Substitutions in a nanobody against a lytic transglycosylase domain-containing protein

The target, a lytic transglycosylase domain-containing protein from an Alphaproteobacteria bacterium: MPAKTLLTCLLLAAQTYNVPPVLLAGIYKAEGGRVGQEVANSNGTYDLGPMQINTIWVPVVAKKWGVTSTKARKAVRDDACTNVSVAAWILRNHLSETESLARALSYYHSRTPSYGQQYQMRVIGILRSNGLLKTER

The starting binder, a nanobody of 118 residues: QVQLQESGGGLVQPGGSLRLSCAASGSTSSIFAMGWYRQVPGKERELVATILDDGRTLFADSARGRFTISRGNAKNTVYLQMNNLKPEDTAVYYCWSILDSDVFIETWGQGTQVTVSS

The site is mostly helical. Target residues Leu7, Leu10, Leu11, Pro21 and Ala25 form a nonpolar patch, with Lys4, Gln15 and Lys29 offering polar groups nearby. The nanobody meets it with its three variable loops, CDR1 to CDR3, and part of its framework. Numbering runs sequentially along each chain and follows no antibody scheme.

None of these binders has been made or assayed, so structures and outcomes alike are predictions. Each round starts from the parent sequence, the best design so far.

Problem. What does R56K, in CDR2, do to the complex?

Solution. The variant ranks about level with the parent sequence, which is kept. Binder Arg56 only grazes target Thr8 and Leu12, and lysine still grazes Leu12. One long, positive side chain apparently stands in for another at this margin.

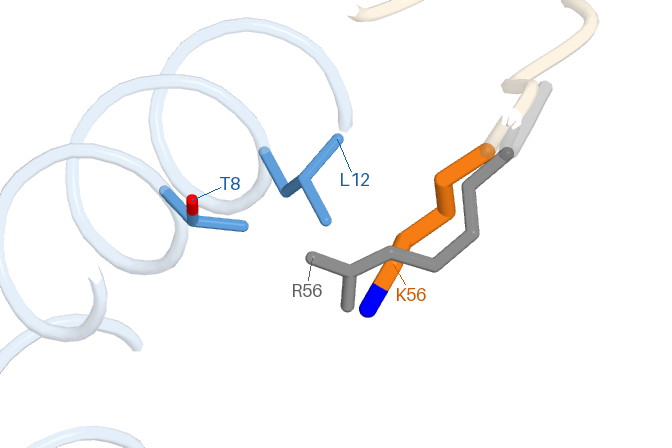
R56K beside target Thr8 and Leu12, with the old side chain gray, the new one orange and target residues blue. Throughout, dashed lines are the polar contacts of just the one model drawn; only those that persist from model to model count as bonds in the text.

Problem. How does D53R/I98K, spanning CDR2 and CDR3, fare?

Solution. It is predicted to bind far worse. Binder Asp53 forms a salt bridge with target Lys4, while Ile98 lightly touches target Leu11 and Pro21. The variant cannot be placed reliably. Arginine may repel the target's lysine, and Lys98 may bring charge onto a nonpolar surface, but their effects cannot be separated.

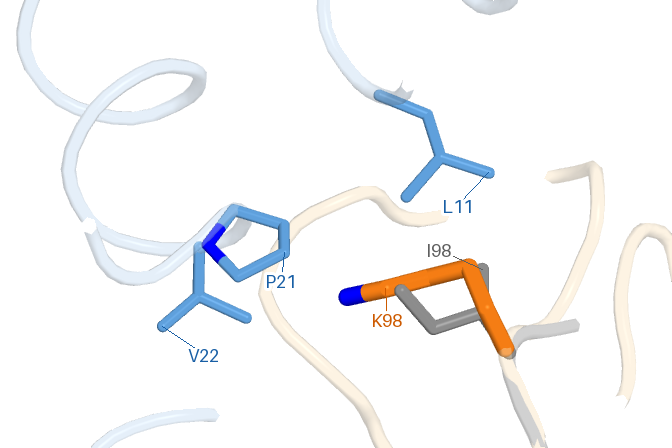
I98K, overlaid on the parent's pose, with target Leu11, Pro21 and Val22.

Problem. What follows from R56G/D102T, in CDR2 and CDR3?

Solution. The modelled interaction gets weaker, and the binder's position becomes uncertain. Binder Asp102 pairs with target Lys29 in a salt bridge that neutral threonine cannot make. Glycine also removes the side chain that brushes target Thr8 and Leu12 and may loosen the loop, so either substitution could be responsible.

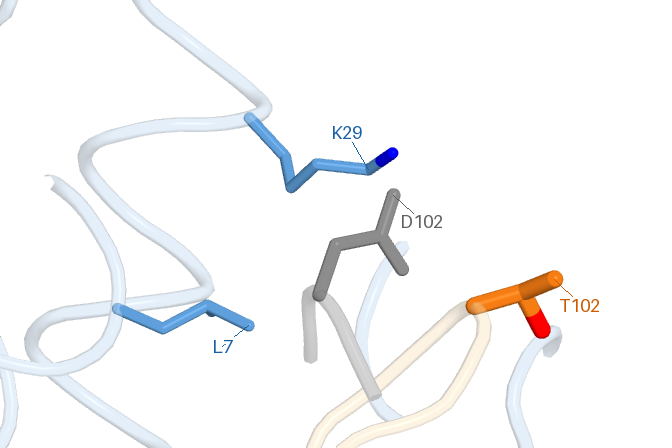
D102T, superimposed on the parent's pose, near target Leu7 and Lys29.

Problem. What about R56H on its own?

Solution. This variant ranks far lower, with no dependable binding geometry. Histidine is shorter than arginine or lysine and mostly neutral, so reach or positive charge may matter here. The faint contacts of binder Arg56 with target Thr8 and Leu12 do not explain so large a loss.

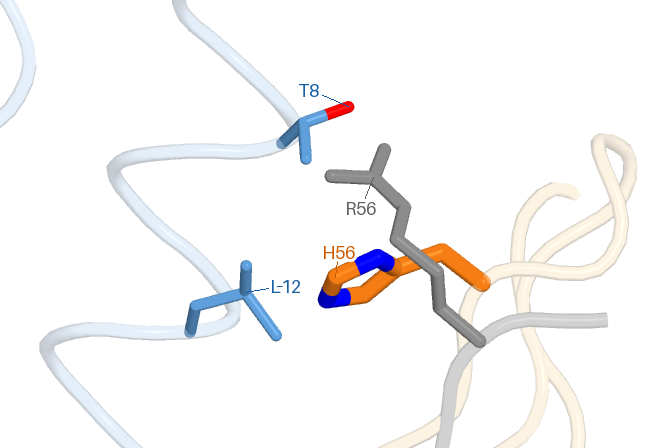
R56H with target Thr8 and Leu12.

Problem. How does the complex respond to F32Y/E106G, in CDR1 and CDR3?

Solution. The pair is predicted to destabilize it severely. Binder Phe32 lies against target Lys4, Leu7, Thr8 and Leu11, and Glu106 against target Val22; the new contacts are unresolved. Tyrosine adds a hydroxyl that may lack room or a partner, while glycine gives up side-chain packing altogether.

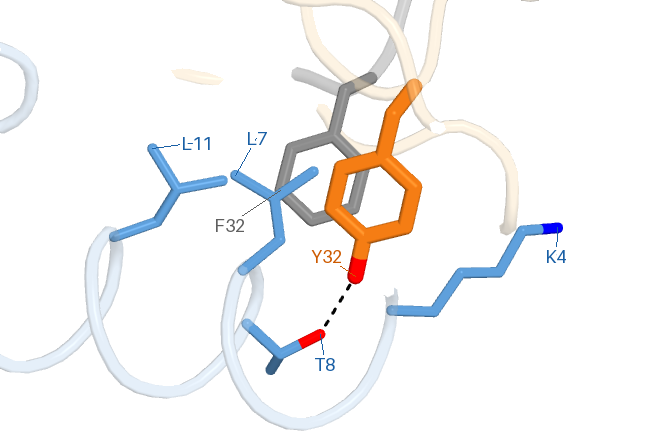
F32Y among target Lys4, Leu7, Thr8 and Leu11.

Problem. Suppose the pair is F32Y/I98V. What then?

Solution. The design ranks lower, and no trustworthy pose emerges. Valine shortens binder Ile98, which just reaches target Leu11 and Pro21, and tyrosine again alters the ring lying against the target helix. Two losses sharing F32Y cast suspicion on the hydroxyl, although neither round isolates it.

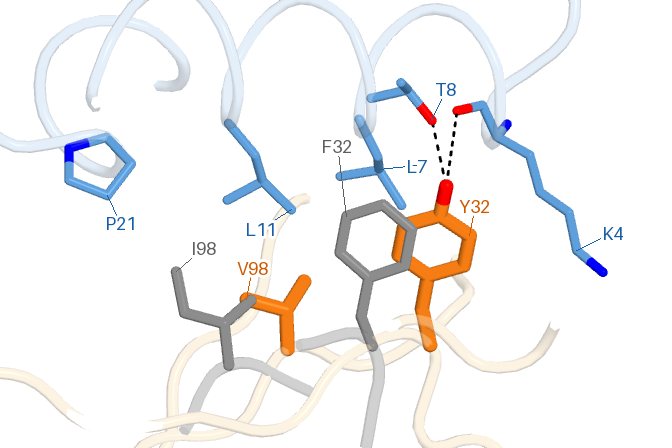
F32Y/I98V with target Lys4, Leu7, Thr8, Leu11 and Pro21.

Problem. What is the effect of A33F/V103I, in CDR1 and CDR3?

Solution. The modelled interface deteriorates sharply, leaving the arrangement of the partners in doubt. Binder Ala33 skims target Leu11, and Val103 rests on target Lys29, Asn130 and Leu132. A phenyl ring may not fit where a methyl group sits, though the larger branched side chain at 103 could also contribute.

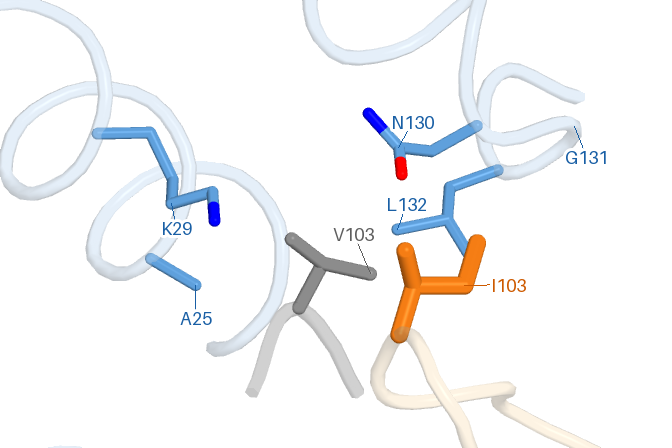
V103I, laid onto the parent's pose, with target Ala25, Lys29, Asn130, Gly131 and Leu132.

Problem. Where does L52F/D100V, in CDR2 and CDR3, leave the design?

Solution. Predicted binding is essentially unchanged, and the parent sequence stays. Binder Leu52 contacts target Leu12, and phenylalanine extends this to Thr8 and Leu11. Binder Val100 settles against target Leu7, whereas aspartate only brushes Lys4 and Leu7. Meanwhile binder Val103 loses its packing with target Asn130, so gains and losses may cancel.

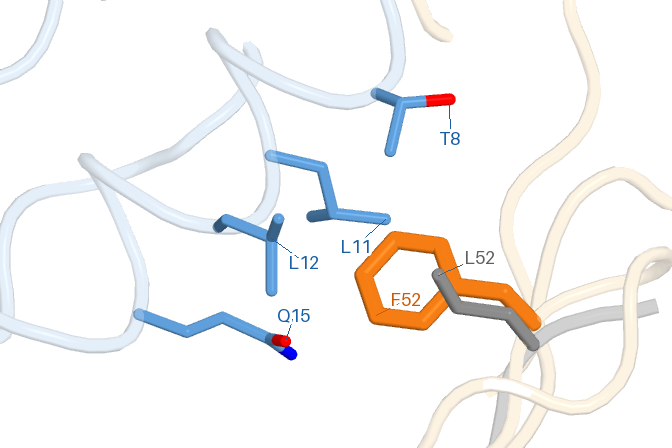
L52F beside target Thr8, Leu11, Leu12 and Gln15.

Problem. What happens with the single CDR3 substitution F104A?

Solution. The nanobody is predicted to bind worse. Binder Phe104 sits among target Leu7, Leu10, Leu11, Pro21 and Ala25. The alanine variant has no reliable placement, but a methyl group probably leaves much of this hydrophobic patch uncovered.

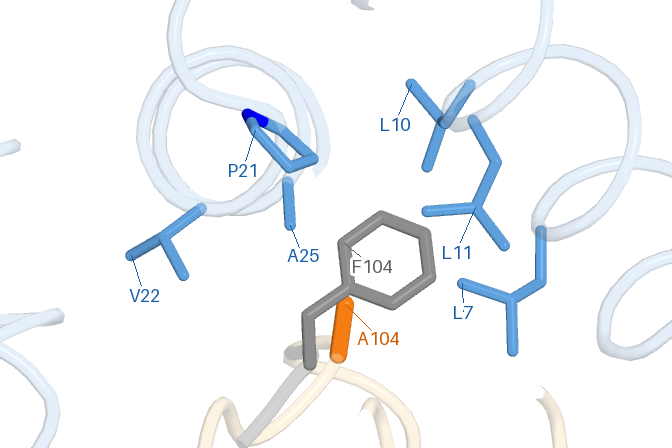
F104A with target Leu7, Leu10, Leu11, Pro21, Val22 and Ala25.

Problem. How do the neighboring substitutions V103L/F104L compare with the parent sequence?

Solution. The modelled interface improves, and both are carried forward. Binder Leu103 retains valine's contacts with target Lys29, Asn130 and Leu132 and adds Ala25. Binder Leu104 meets the same target residues as phenylalanine. Read beside the alanine result, this suggests that position 104 needs nonpolar bulk but can do without a ring. The gain belongs to the pair.

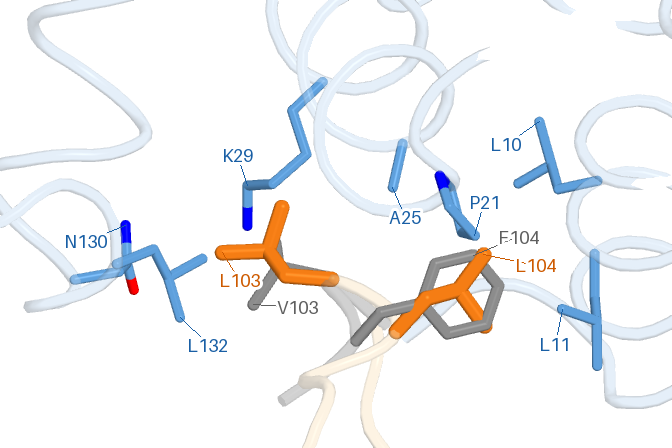
V103L/F104L with target Leu10, Leu11, Pro21, Ala25, Lys29, Asn130 and Leu132.

Problem. What does W96A/I98R, also in CDR3, do to the new parent sequence?

Solution. The modelled interaction gets much weaker. Binder Trp96 and Ile98 both press against target Leu11 in this parent, whereas the variant finds no well-defined pose. Removing a large ring and introducing a charge beside that leucine are both plausible causes.

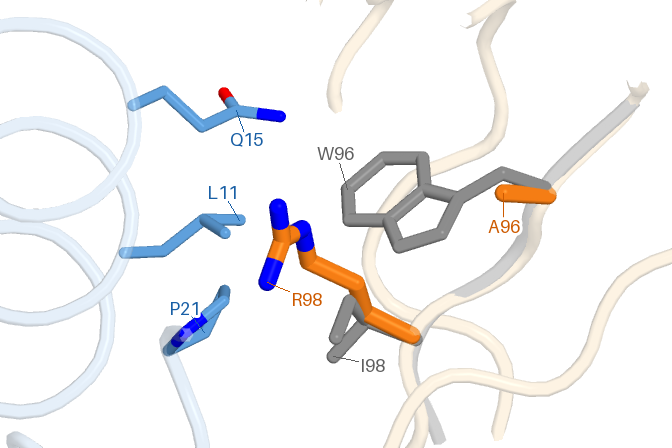
W96A/I98R, overlaid on the parent's pose, with target Leu11, Gln15 and Pro21.

Problem. What should we expect from E106W, further along CDR3?

Solution. It is predicted to stabilize the complex and joins the parent sequence. Binder Glu106 leans on target Pro21 at this stage, while tryptophan spreads over target Leu11, Pro21, Val22 and Leu132. Its broad ring likely suits that nonpolar surface better than a carboxylate does.

The whole binder also shifts. In its framework, Glu44 gains a salt bridge to target Arg92, Arg45 a backbone hydrogen bond to target Asn18, and Leu47 packing with target Ala14. Binder Tyr37 and Thr50 lose their hydrogen bonds to target Gln15, and Thr50 no longer packs there. The benefit may therefore extend beyond the new ring's own contacts.

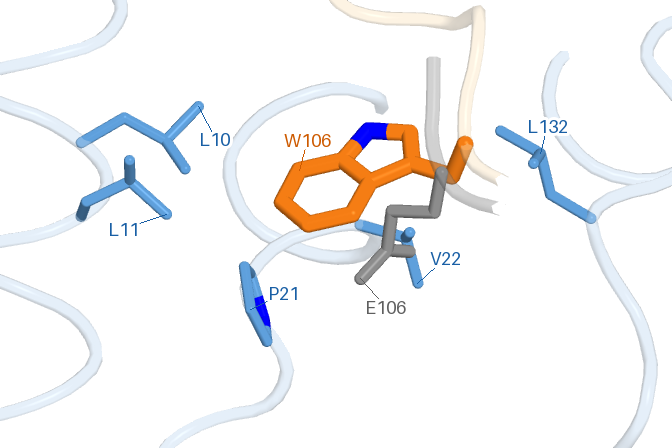
E106W, with the old binder laid onto the new pose, near target Leu10, Leu11, Pro21, Val22 and Leu132.

Problem. How does I98V/L103M, within CDR3, turn out?

Solution. It ranks higher and becomes the parent sequence. In the shifted pose, binder Ile98 lies on target Leu7, as does its valine replacement. Binder Leu103 now contacts target Leu6, Leu7, Leu10, Tyr28 and Lys29; methionine gives up Leu10 and Lys29 and gains Ala25. Its flexible chain may fit more comfortably, but the contacts do not clearly explain the gain or say which substitution supplies it.

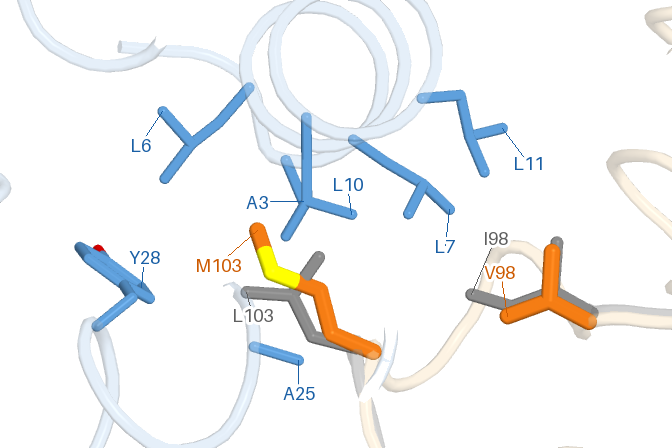
I98V/L103M with target Ala3, Leu6, Leu7, Leu10, Leu11, Ala25 and Tyr28.

Problem. And what of L99Q/M103L, in the same loop?

Solution. The modelled interaction holds about steady, and neither substitution is kept. Binder position 99 scarcely reaches target Leu7 as either leucine or glutamine. Binder Leu103 keeps methionine's contacts with target Leu6, Leu7 and Tyr28 but misses Ala25. This cautions against crediting methionine alone in the previous round.

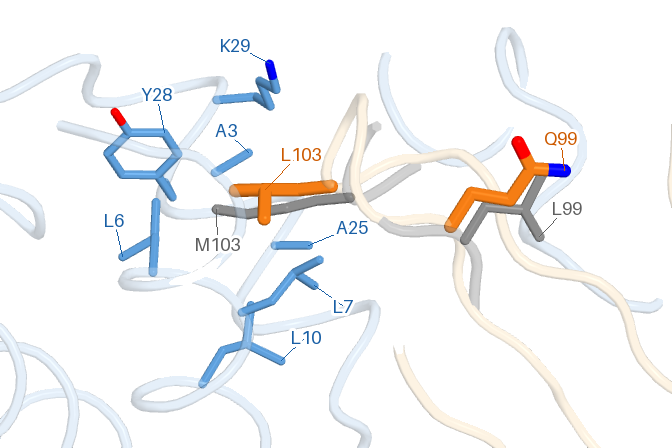
L99Q/M103L with target Ala3, Leu6, Leu7, Leu10, Ala25, Tyr28 and Lys29.

Problem. What comes of A33W/L104I, in CDR1 and CDR3?

Solution. The variant is predicted to bind much worse, and its orientation is unclear. In the parent, binder Ala33 grazes target Leu11 and Leu104 rests against target Ala25, Lys29 and Asn130. Both rounds with a large ring at 33 fare badly, which suggests crowding, but isoleucine's branching near the backbone could also disturb position 104.

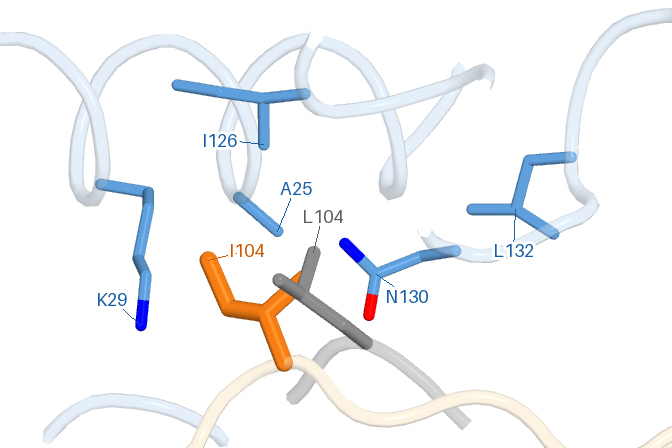
L104I beside target Ala25, Lys29, Ile126, Asn130 and Leu132.

The best design carries I98V/V103M/F104L/E106W, all in CDR3. It ranks far higher than the starting nanobody, and its interface is predicted with confidence.

Its sequence: QVQLQESGGGLVQPGGSLRLSCAASGSTSSIFAMGWYRQVPGKERELVATILDDGRTLFADSARGRFTISRGNAKNTVYLQMNNLKPEDTAVYYCWSVLDSDMLIWTWGQGTQVTVSS

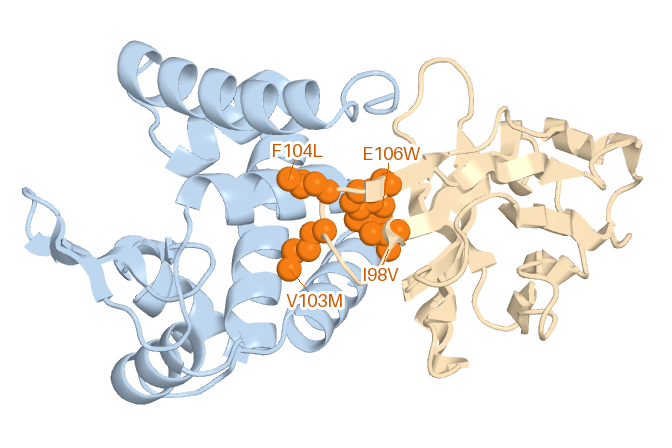
The whole final complex, with the target pale blue, the binder pale orange and side chains that differ from the start as orange spheres.

The predictions favor a binder that covers this target's nonpolar surface with a hydrophobic CDR3. The clearest single gain is tryptophan at binder position 106, over target Leu11, Pro21, Val22 and Leu132. Methionine or leucine suits binder position 103, and 104 calls for a substantial nonpolar side chain such as leucine. Binder Phe32, Trp96 and Val98 together cover target Leu7 and Leu11.

Around that core, the favored design pairs binder Asp53 and Asp100 with target Lys4, and binder Glu44 with target Arg92. Its framework contributes further, with Arg45 and Leu47 making backbone hydrogen bonds to target Asn18 and Trp108 lying on target Val22, Leu132 and Thr135. Arginine or lysine serves at binder position 56.

In the binder, the predictions argue directly against alanine at 104 and histidine at 56. Less certainly, since the evidence comes from paired substitutions, they disfavor positive charge at 53 or 98, large rings at 33, tyrosine at 32, and stripping the side chain from 96 or 106.